Mutating a minibinder against a type II haloacid dehalogenase

The target is the type II haloacid dehalogenase of Anoxybacillus flavithermus.

Target sequence: MYGTLFDVYSISEKCTHYFSDKGVRISQSWRQKQLEYCFLRQIMGTYIPFHDITKDALQYVCAVEQVYITEEIITDLLQAYLKLSPFAEVKQALEMLQSETLVVFSNGSFNMLHPLLNHSRLANYFRYVVSVDEIKQYKPSPLAYQHVCNRLNMHPKQILFLSSNAWDIAGASHFGFQTAWINRAKTTMDLLSATPNYMVNDLQELIGQLT

Starting binder: SKPKKKRVFVFDDDALEAFLQLLAEVAEAADDDDDDDDDDDDDDDDERPAAKRRARAAIERLRRAFRRWAER

The two are predicted to dock like this:
Amino acid sequence: MYGTLFDVYSISEKCTHYFSDKGVRISQSWRQKQLEYCFLRQIMGTYIPFHDITKDALQYVCAVEQVYITEEIITDLLQAYLKLSPFAEVKQALEMLQSETLVVFSNGSFNMLHPLLNHSRLANYFRYVVSVDEIKQYKPSPLAYQHVCNRLNMHPKQILFLSSNAWDIAGASHFGFQTAWINRAKTTMDLLSATPNYMVNDLQELIGQLT
Amino acid sequence: SKPKKKRVFVFDDDALEAFLQLLAEVAEAADDDDDDDDDDDDDDDDERPAAKRRARAAIERLRRAFRRWAER
């Protein structure tokens, strides 16, 4: 839960502040390398928490771009991922939804999720907040999806998994979840032999198909 | 084959962000759904009941959609 609607502009703005004309490229490469490192470490069996992956990815991209970076700059950029400030109207809407069982399932470590959910008081509106850090297995490992089932005490077919990430939809679908791909960026589905149960451009479209 | 087993919605990080953004947009649309504003001197909270009812209705539709899928 980083680059959220509450603070996305801050991350890209900070990269531009520190790295000027390279800022946009660095922020994009940083996000891509972060994901690549998650996949590689899962494959190699050398798990480290997502916060540490995020730091390693930043250091790598800065080295490639030959930009100067200090521990102070690293700390400031990493803290931008931890900031979340919900709107009051969102809280009221969530109160109307609190009879529903809502679950978060994230690659983010608990030390990243805690500031996002507890400081914004969102944690109380989600029945479960499930992190891969609890079992040290990154998505799309089947063990990550199995962990969700174990925490919820549910069969995969009882779960509708919602994601904008086509690779995560593919992993969840192959594991046996029902899946909804929220294709906000209007990209092409990855060719990983998985078909979502719902393929929509936004959540309003999904809600219409659920009724 | 039908015990009434609960189903659940599971959001990853990006889907959660999209969900929270939807909730904020619904609430903002209710505030911005003033009539065409040639005439509105009413700036008291009590004078926005139609927009607030629309926002509450939109959230209630969302809750019913979740409930219907969860119960099926």
């Amino acid at each position: 839960m980083y680059g959220t609607l509450f603070d996305v502009y801050s991350i890209s703005e900070k990269c531009t502040h520190y790295f000027s004309d390279k800022g946009v490229r660095i922020s994009q490469s940083w996000r891509q390398k972060q994901l690549e490192y998650c996949f590689l470490r899962q494959i190699m069996g050398t798990y480290i928490p997502f916060h540490d992956i995020t730091k390693d990815a930043l250091q790598y991209v800065c080295a490639v771009e030959q930009v100067y970076i200090t521990e102070e700059i690293i700390t400031d950029l990493l803290q931008a991922y931890l900031k979340l400030s919900p709107f009051a109207e969102v809280k009221q809407a969530l109160e109307m939804l609190q009879s529903e069982t809502l679950v978060v399932f994230s690659n983010g470590s608990f030390n990243m999720l805690h500031p996002l959910l507890n400081h914004s008081r969102l944690a109380n509106y989600f029945r479960y907040v499930v992190s891969v850090d609890e079992i040290k297995q990154y998505k799309p490992s089947p063990l990550a999806y199995q962990h969700v089932c174990n925490r919820l005490n549910m069969h995969p077919k009882q779960i509708l998994f919602l994601s904008s990430n086509a690779w995560d939809i593919a992993g969840a679908s192959h594991f046996g979840f029902q899946t909804a791909w929220i294709n906000r960026a209007k990209t092409t589905m990855d060719l990983l032999s998985a078909t979502p149960n719902y393929m929509v451009n936004d959540l309003q479209e999904l809600i219409g198909q659920l009724t | 084959s039908k015990p009434k087993k609960k189903r659940v919605f599971v959001f990853d990080d990006d889907a959660l962000e999209a969900f929270l953004q939807l909730l904020a947009e619904v609430a903002e649309a209710a505030d911005d759904d003033d009539d065409d504003d040639d005439d509105d001197d009413d700036d008291d909270d009590d004078e926005r009941p139609a927009a607030k009812r629309r926002a509450r209705a939109a959230i209630e539709r969302l809750r019913r959609a979740f409930r219907r899928w969860a119960e099926r």

Every structure and binding outcome described here is a computational prediction, not a measurement.

1. The first mutant combines K4R, E17D and L62V. Binder Lys4 has no lasting contact, while in the binder's first helix Glu17 touches target Thr4 and Leu5, and in its second Leu62 meets target Leu97 and Ile207. Predicted affinity is essentially level, so the starting design remains the incumbent. Arg4 finds no partner. Asp17 hydrogen-bonds to the backbone of target Gly3 and Thr4 and forms a salt bridge with Arg184, while the shorter Val62 loses Leu97. These changes may offset each other.

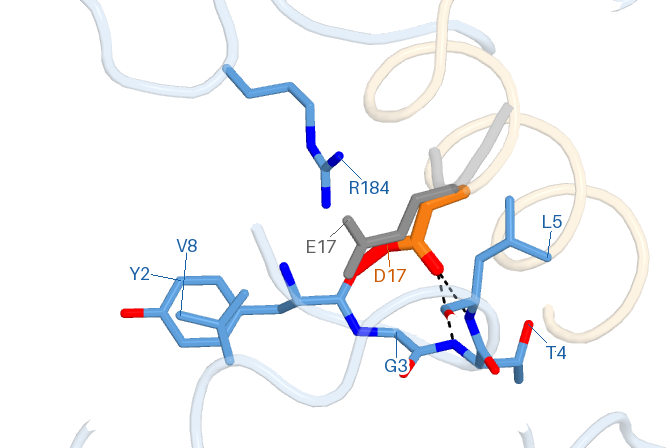
E17D near target Gly3, Thr4, Leu5 and Arg184, with the old side chain gray, the new one orange and target residues blue. In every panel, a dashed line is a polar contact in that particular model; the text follows the consensus of the predictions, so the two can differ.

2. K4R and E17D return with F9W. Phe9, in the binder's strand, makes a backbone hydrogen bond with target Val103 and lies against Leu160, Leu162 and Leu210. Computed binding hardly moves. Trp9 gives up that hydrogen bond but adds target Leu206, so this leucine cluster appears to have room for a larger ring. Asp17 again pairs with target Arg184.

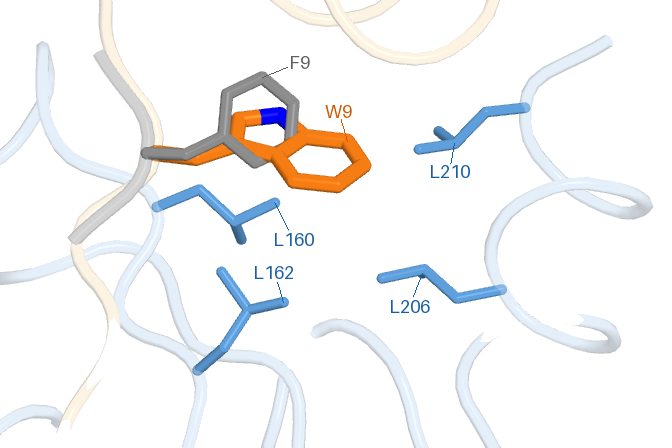
F9W among target Leu160, Leu162, Leu206 and Leu210.

3. A18E, Q21E and A30I all fall in the binder's first helix. Ala18 touches target Arg184 and Leu203, Gln21 hydrogen-bonds to Arg184, and Ala30 has no regular partner. The prediction is about unchanged. Glu21 forms a salt bridge with target Arg184, and Ile30 only grazes Gln92. Glu18 hydrogen-bonds to the backbone of target Leu203 but sits near Asp202, where repulsion may cancel some benefit.

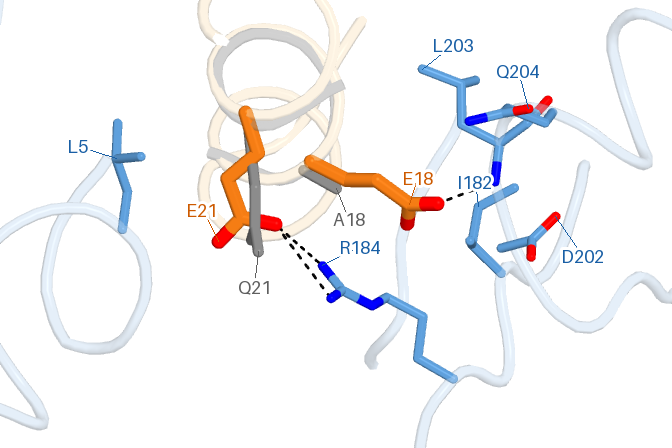
A18E and Q21E beside target Arg184, Asp202 and Leu203.

4. This mutant carries D12H, D14N and L16I. Binder Asp12, just past the strand, hydrogen-bonds to target Ser163, Asn165 and the Leu162 backbone, despite lying close to Asp168. Binder Asp14 also bonds to Asn165, and Leu16 rests against target Met1, Val104 and Phe126. The result is a large predicted loss, with no reliable placement of the binder. A bulky histidine may disrupt the polar network, or branched isoleucine may fit the helix poorly, but the causes cannot be separated.

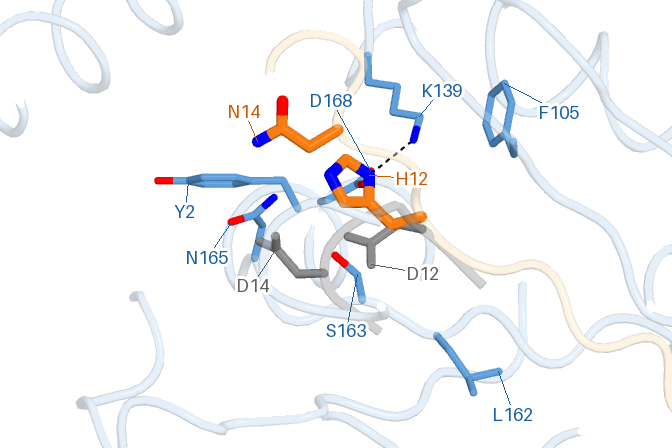
D12H and D14N near target Leu162, Ser163, Asn165 and Asp168.

5. Next come L16K, L22M and R63L. Binder Leu16 occupies its nonpolar site and Leu22 touches target Gln204. Arg63, in the second helix, lies against target Leu97 and forms a salt bridge with Glu100. Predicted affinity falls steeply, and the binding arrangement becomes uncertain. Placing a lysine charge against target Val104 and Phe126 is a plausible cause, though the other mutations may contribute.

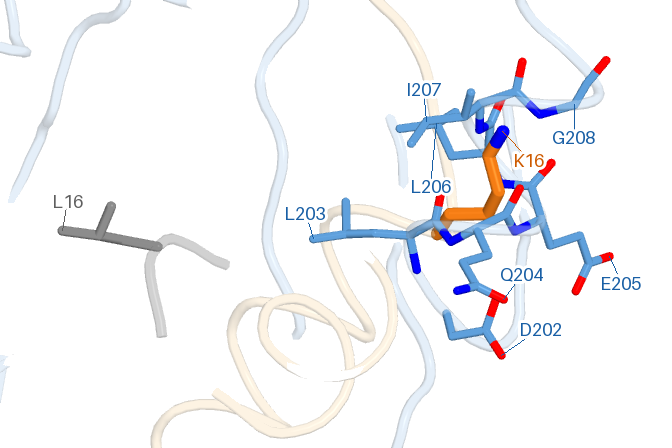
L16K, with the mutant laid onto the earlier design's pose and target Asp202 through Gly208 drawn.

6. F9W is joined by D13E and R56L. Binder Phe9 sits in the leucine cluster, Asp13 hydrogen-bonds to target Ser106 and the Met1 backbone, and Arg56 touches target Met96. No clear change in binding is predicted. Trp9 again reaches target Leu206, Glu13 keeps Ser106 while trading Met1 for the Asn107 backbone, and Leu56 still meets Met96. Each replacement seems able to do a similar job.

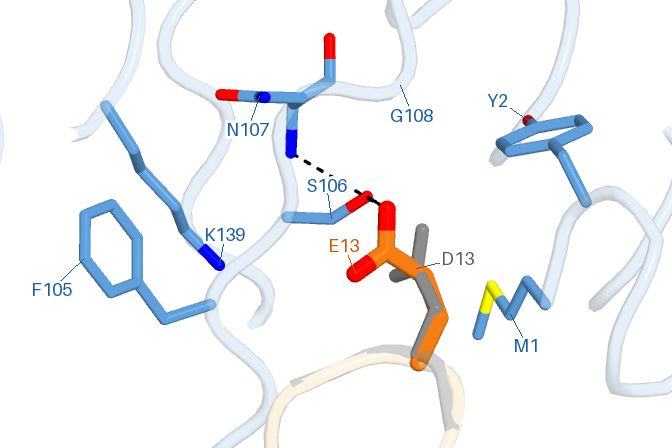
D13E near target Met1, Ser106 and Asn107.

7. The mutations are F11Q, I59L and R67Q. Phe11, in the binder's strand, pairs with the backbone of target Val103 and Phe105 and touches Leu162. In the second helix, Ile59 contacts target Ala93, Met96 and Leu97, while Arg67 bonds to Ser99 and Glu100. Computed binding goes down sharply, leaving no dependable model of the complex. Replacing an aromatic ring with a polar amide in the paired strand is the likeliest cause, although it is not isolated.

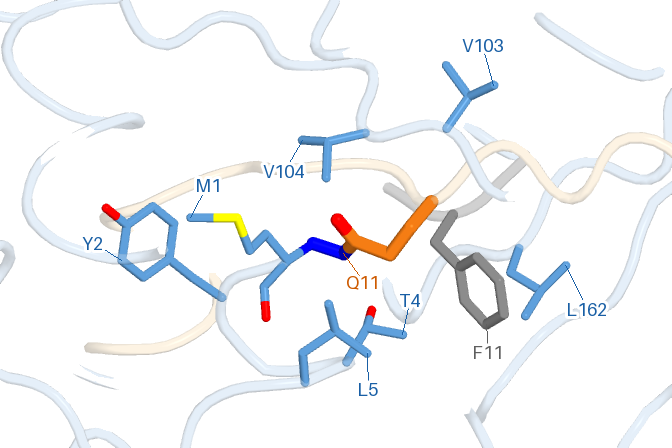
F11Q near target Val103, Val104 and Leu162.

8. F9W and A18E are combined with A27Q. Binder Phe9 faces the target leucines, Ala18 touches target Arg184 and Leu203, and Ala27, in the first helix, touches only Glu89. This is a predicted gain, and the mutant becomes the incumbent. Trp9 adds target Leu206, while Glu18 bonds to Arg184 and the Leu203 backbone. Gln27 reaches a target helix, hydrogen-bonding to the backbone of Ala88, Glu89, Lys91, Gln92 and Ala93. Its long neutral amide suits exposed backbone groups. F9W and A18E have each appeared in level mutants, so Gln27 is the likeliest contributor, though the combination may matter.

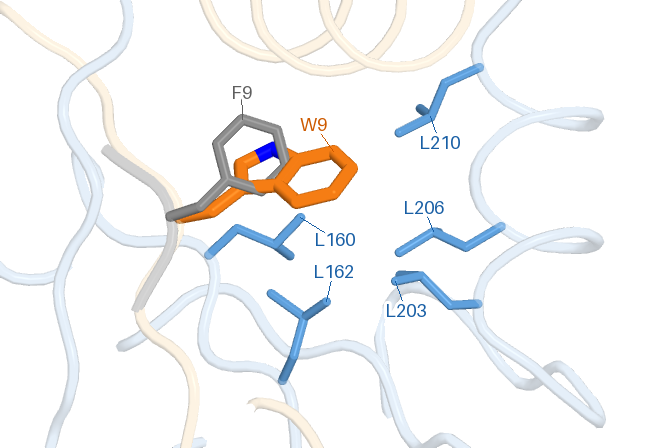
F9W with target Leu160, Leu162, Leu203, Leu206 and Leu210.

9. R7M, R63G and F66E are made on the new incumbent. Binder Arg7, just before the strand, touches target Gln158. Arg63 meets target Leu97 and pairs with Glu100, and Phe66 lies against Leu97, Glu100 and Leu102. The set is predicted to diminish binding greatly, and the binder's position is unresolved. Glycine may loosen the second helix, while Glu66 would bring negative charge to target leucines and Glu100.

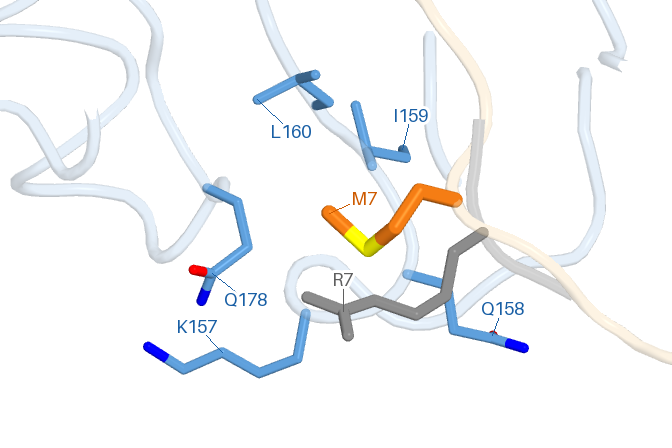
R7M near target Lys157, Gln158 and Leu160.

10. This mutant has D13E, E18A and Q21E. Binder Asp13 bonds to target Ser106, Glu18 engages Arg184, Asp202 and Leu203, and Gln21 now touches target Phe6. Predicted affinity holds roughly steady. Glu13 keeps its bond to target Ser106, Ala18 touches only Arg184, and Glu21 takes over the salt bridge. Moving the acid along the helix may be an even exchange.

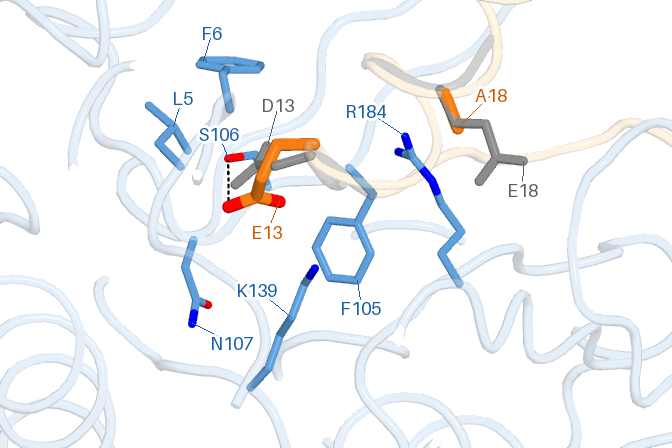
D13E and E18A near target Phe6, Ser106 and Arg184.

11. K6I, V8L and D12E lie in and around the binder's strand. Lys6 and Val8 both touch target Met154 and make backbone bonds with Gln158, and Val8 also meets Thr101 and pairs with Leu160. Asp12 bonds to target Ser163 and Asn165. A severe loss is predicted, and no trustworthy complex emerges. Leucine favors strands less than valine does, and the longer Glu12 may overshoot its partners. Either could be responsible.

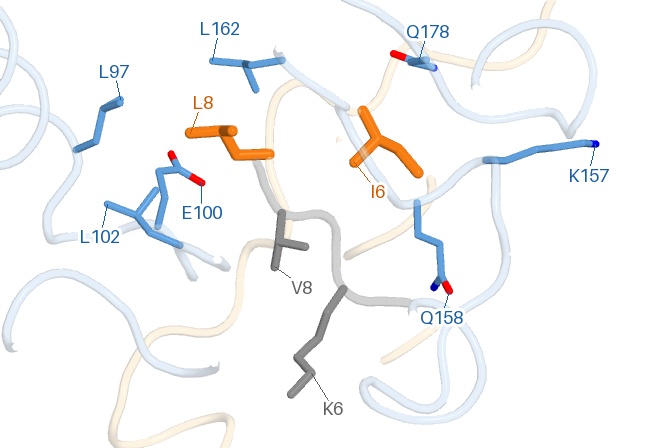
V8L and K6I near target Leu102, Lys157 and Gln158.

12. The next set is K6E, D14G and E28L. Binder Lys6 contacts target Met154 and Gln158, Asp14 now hydrogen-bonds to target Ser164, and Glu28 has no steady partner. Computed binding stays about where it was. Glu6 keeps the same contacts despite its reversed charge, Gly14 merely brushes target Ser164, and Leu28 remains unengaged. These side chains appear to contribute little.

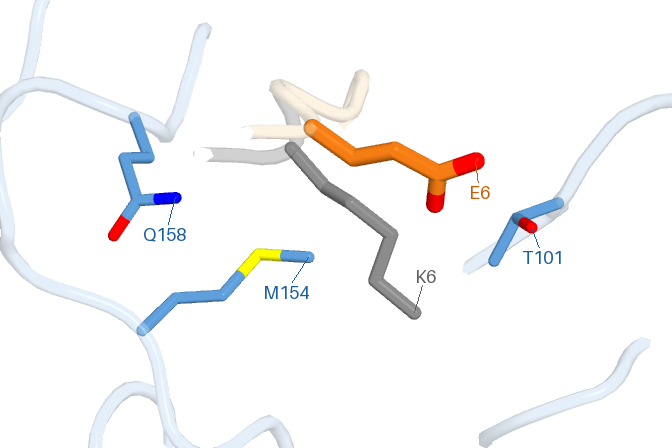
K6E beside target Thr101, Met154 and Gln158.

13. K4R and Q21E are tried with R7K. Binder Lys4 makes no lasting contact, Arg7 touches target Gln158, and Gln21 touches target Phe6. Predicted affinity rises, making this mutant the incumbent. Arg4 stays free and Lys7 keeps target Gln158. Glu21 forms a salt bridge with target Arg184, which Glu18 also lies against. That bridge is the clearest new interaction, but it brought no gain in mutants 3 and 10, so any benefit probably depends on the surrounding mutations.

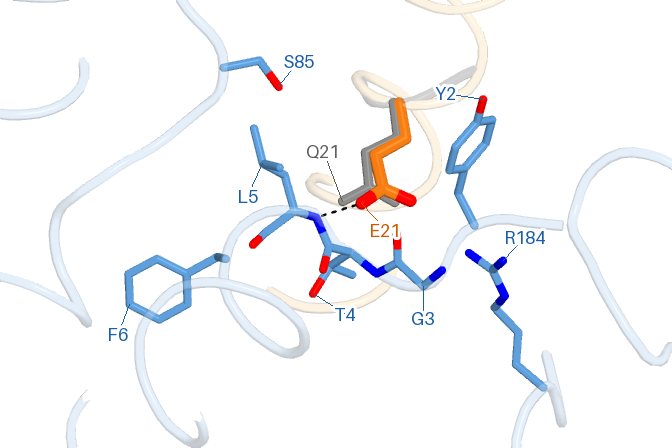
Q21E near target Leu5, Phe6 and Arg184.

14. D12N, Q27T and R68Y follow. Binder Asp12 bonds to target Ser163 and Asn165, Gln27 holds the target backbone around Glu89, and Arg68, in the second helix, grazes Leu210 and Thr211. Together they are expected to hurt binding. Asn12 escapes the repulsion from target Asp168 and keeps Ser163, but exchanges Asn165 for Lys139. The shorter Thr27 reaches only target Glu89, while Tyr68 rests on Leu210. The altered hydrogen bonding at binder positions 12 and 27 probably outweighs that added contact.

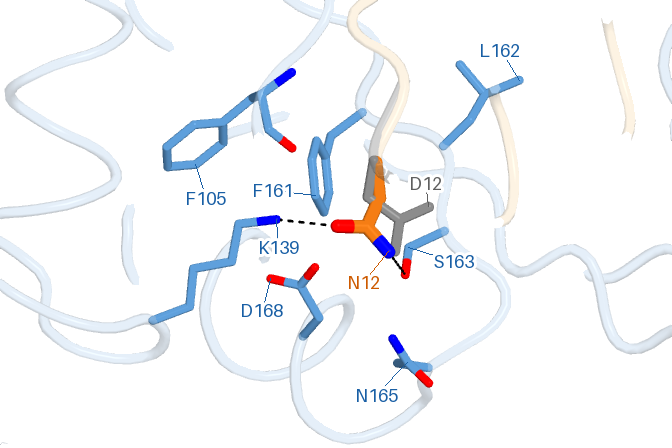
D12N near target Lys139, Ser163, Asn165 and Asp168.

15. This mutant contains K5M, A24L and R56A. Binder Lys5 and Arg56 only skim target Gln158 and Met96, respectively, and Ala24, in the first helix, touches Glu89. Computed binding goes down. Met5 settles against target Gln158, Ala56 stays marginal, and Leu24 adds target Val90. However, binder Gln27 loses Val90 and its bonds to the Ala88 and Glu89 backbone, suggesting that leucine crowds it from a helical turn away.

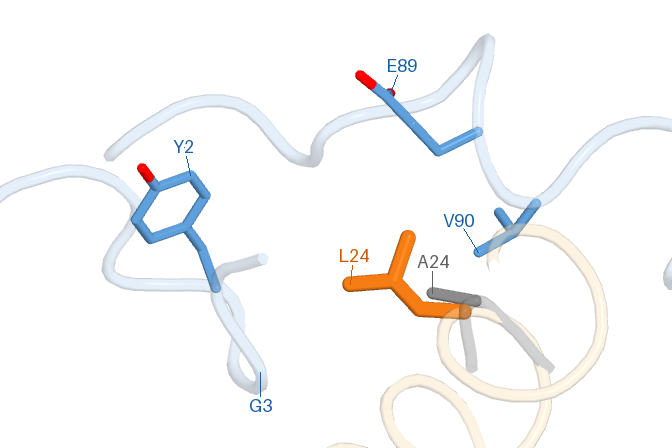
A24L beside target Glu89 and Val90.

16. The mutations are L23F, Q27S and R61N. Leu23, in the binder's first helix, sits against target Val90, Ala93, Leu94 and Leu97. Gln27 bonds to the nearby target backbone, and Arg61, in the second helix, touches target Ile207. The predicted loss is large. Phe23 no longer meets target Leu94, Ser27 touches Phe87 but hydrogen-bonds only to Glu89, and Asn61 scarcely reaches Ile207. A poorly fitting ring and a shortened polar side chain may jointly unsettle the first helix.

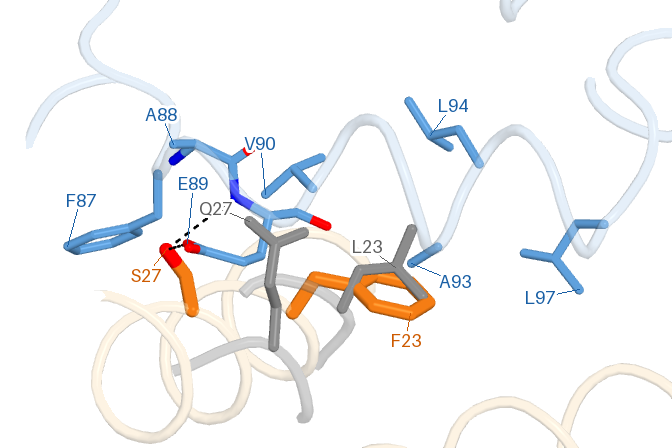
Q27S and L23F near target Glu89, Val90, Ala93, Leu94 and Leu97.

The best design is mutant 13, which carries K4R, R7K, F9W, A18E, Q21E and A27Q. It is predicted to bind far better than the starting design, with a confidently modelled interface.

Final binder: SKPRKKKVWVFDDDALEEFLELLAEVQEAADDDDDDDDDDDDDDDDERPAAKRRARAAIERLRRAFRRWAER

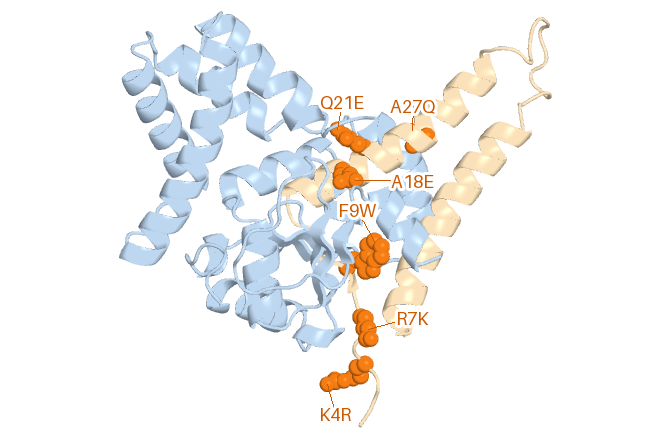
The whole final complex, with the target pale blue, the binder pale orange and side chains that differ from the start as orange spheres.

The predictions favor a binder whose strand, Val8 through Phe11, pairs with the target strands around Val103 and Leu160, with either phenylalanine or tryptophan at position 9 facing the leucine cluster. They favor keeping binder Leu16 against target Val104 and Phe126, Leu23 and Ile59 against the helix bearing Ala93 and Leu97, and Phe66 against Leu102. Binder Trp69 also covers target Leu160 and Leu210, but is never varied.

Among the binder's polar positions, the predictions favor Asp12 for target Ser163 and Asn165, glutamates at 18 and 21 near Arg184, and Arg63 beside Leu97 and Glu100. They also favor Gln27 for the target backbone from Ala88 to Ala93, with a small residue at binder position 24 to leave it room. Binder positions 4, 6, 13, 14, 17, 28 and 30 accept at least one substitution with little predicted effect.

The changes to avoid are polar or charged residues at the binder's nonpolar anchors, replacement of Asp12, Leu16 or Arg63, extra bulk at 23 or 24, and a shorter side chain at 27. Every mutant changes several residues at once, so these preferences are inferences about individual positions.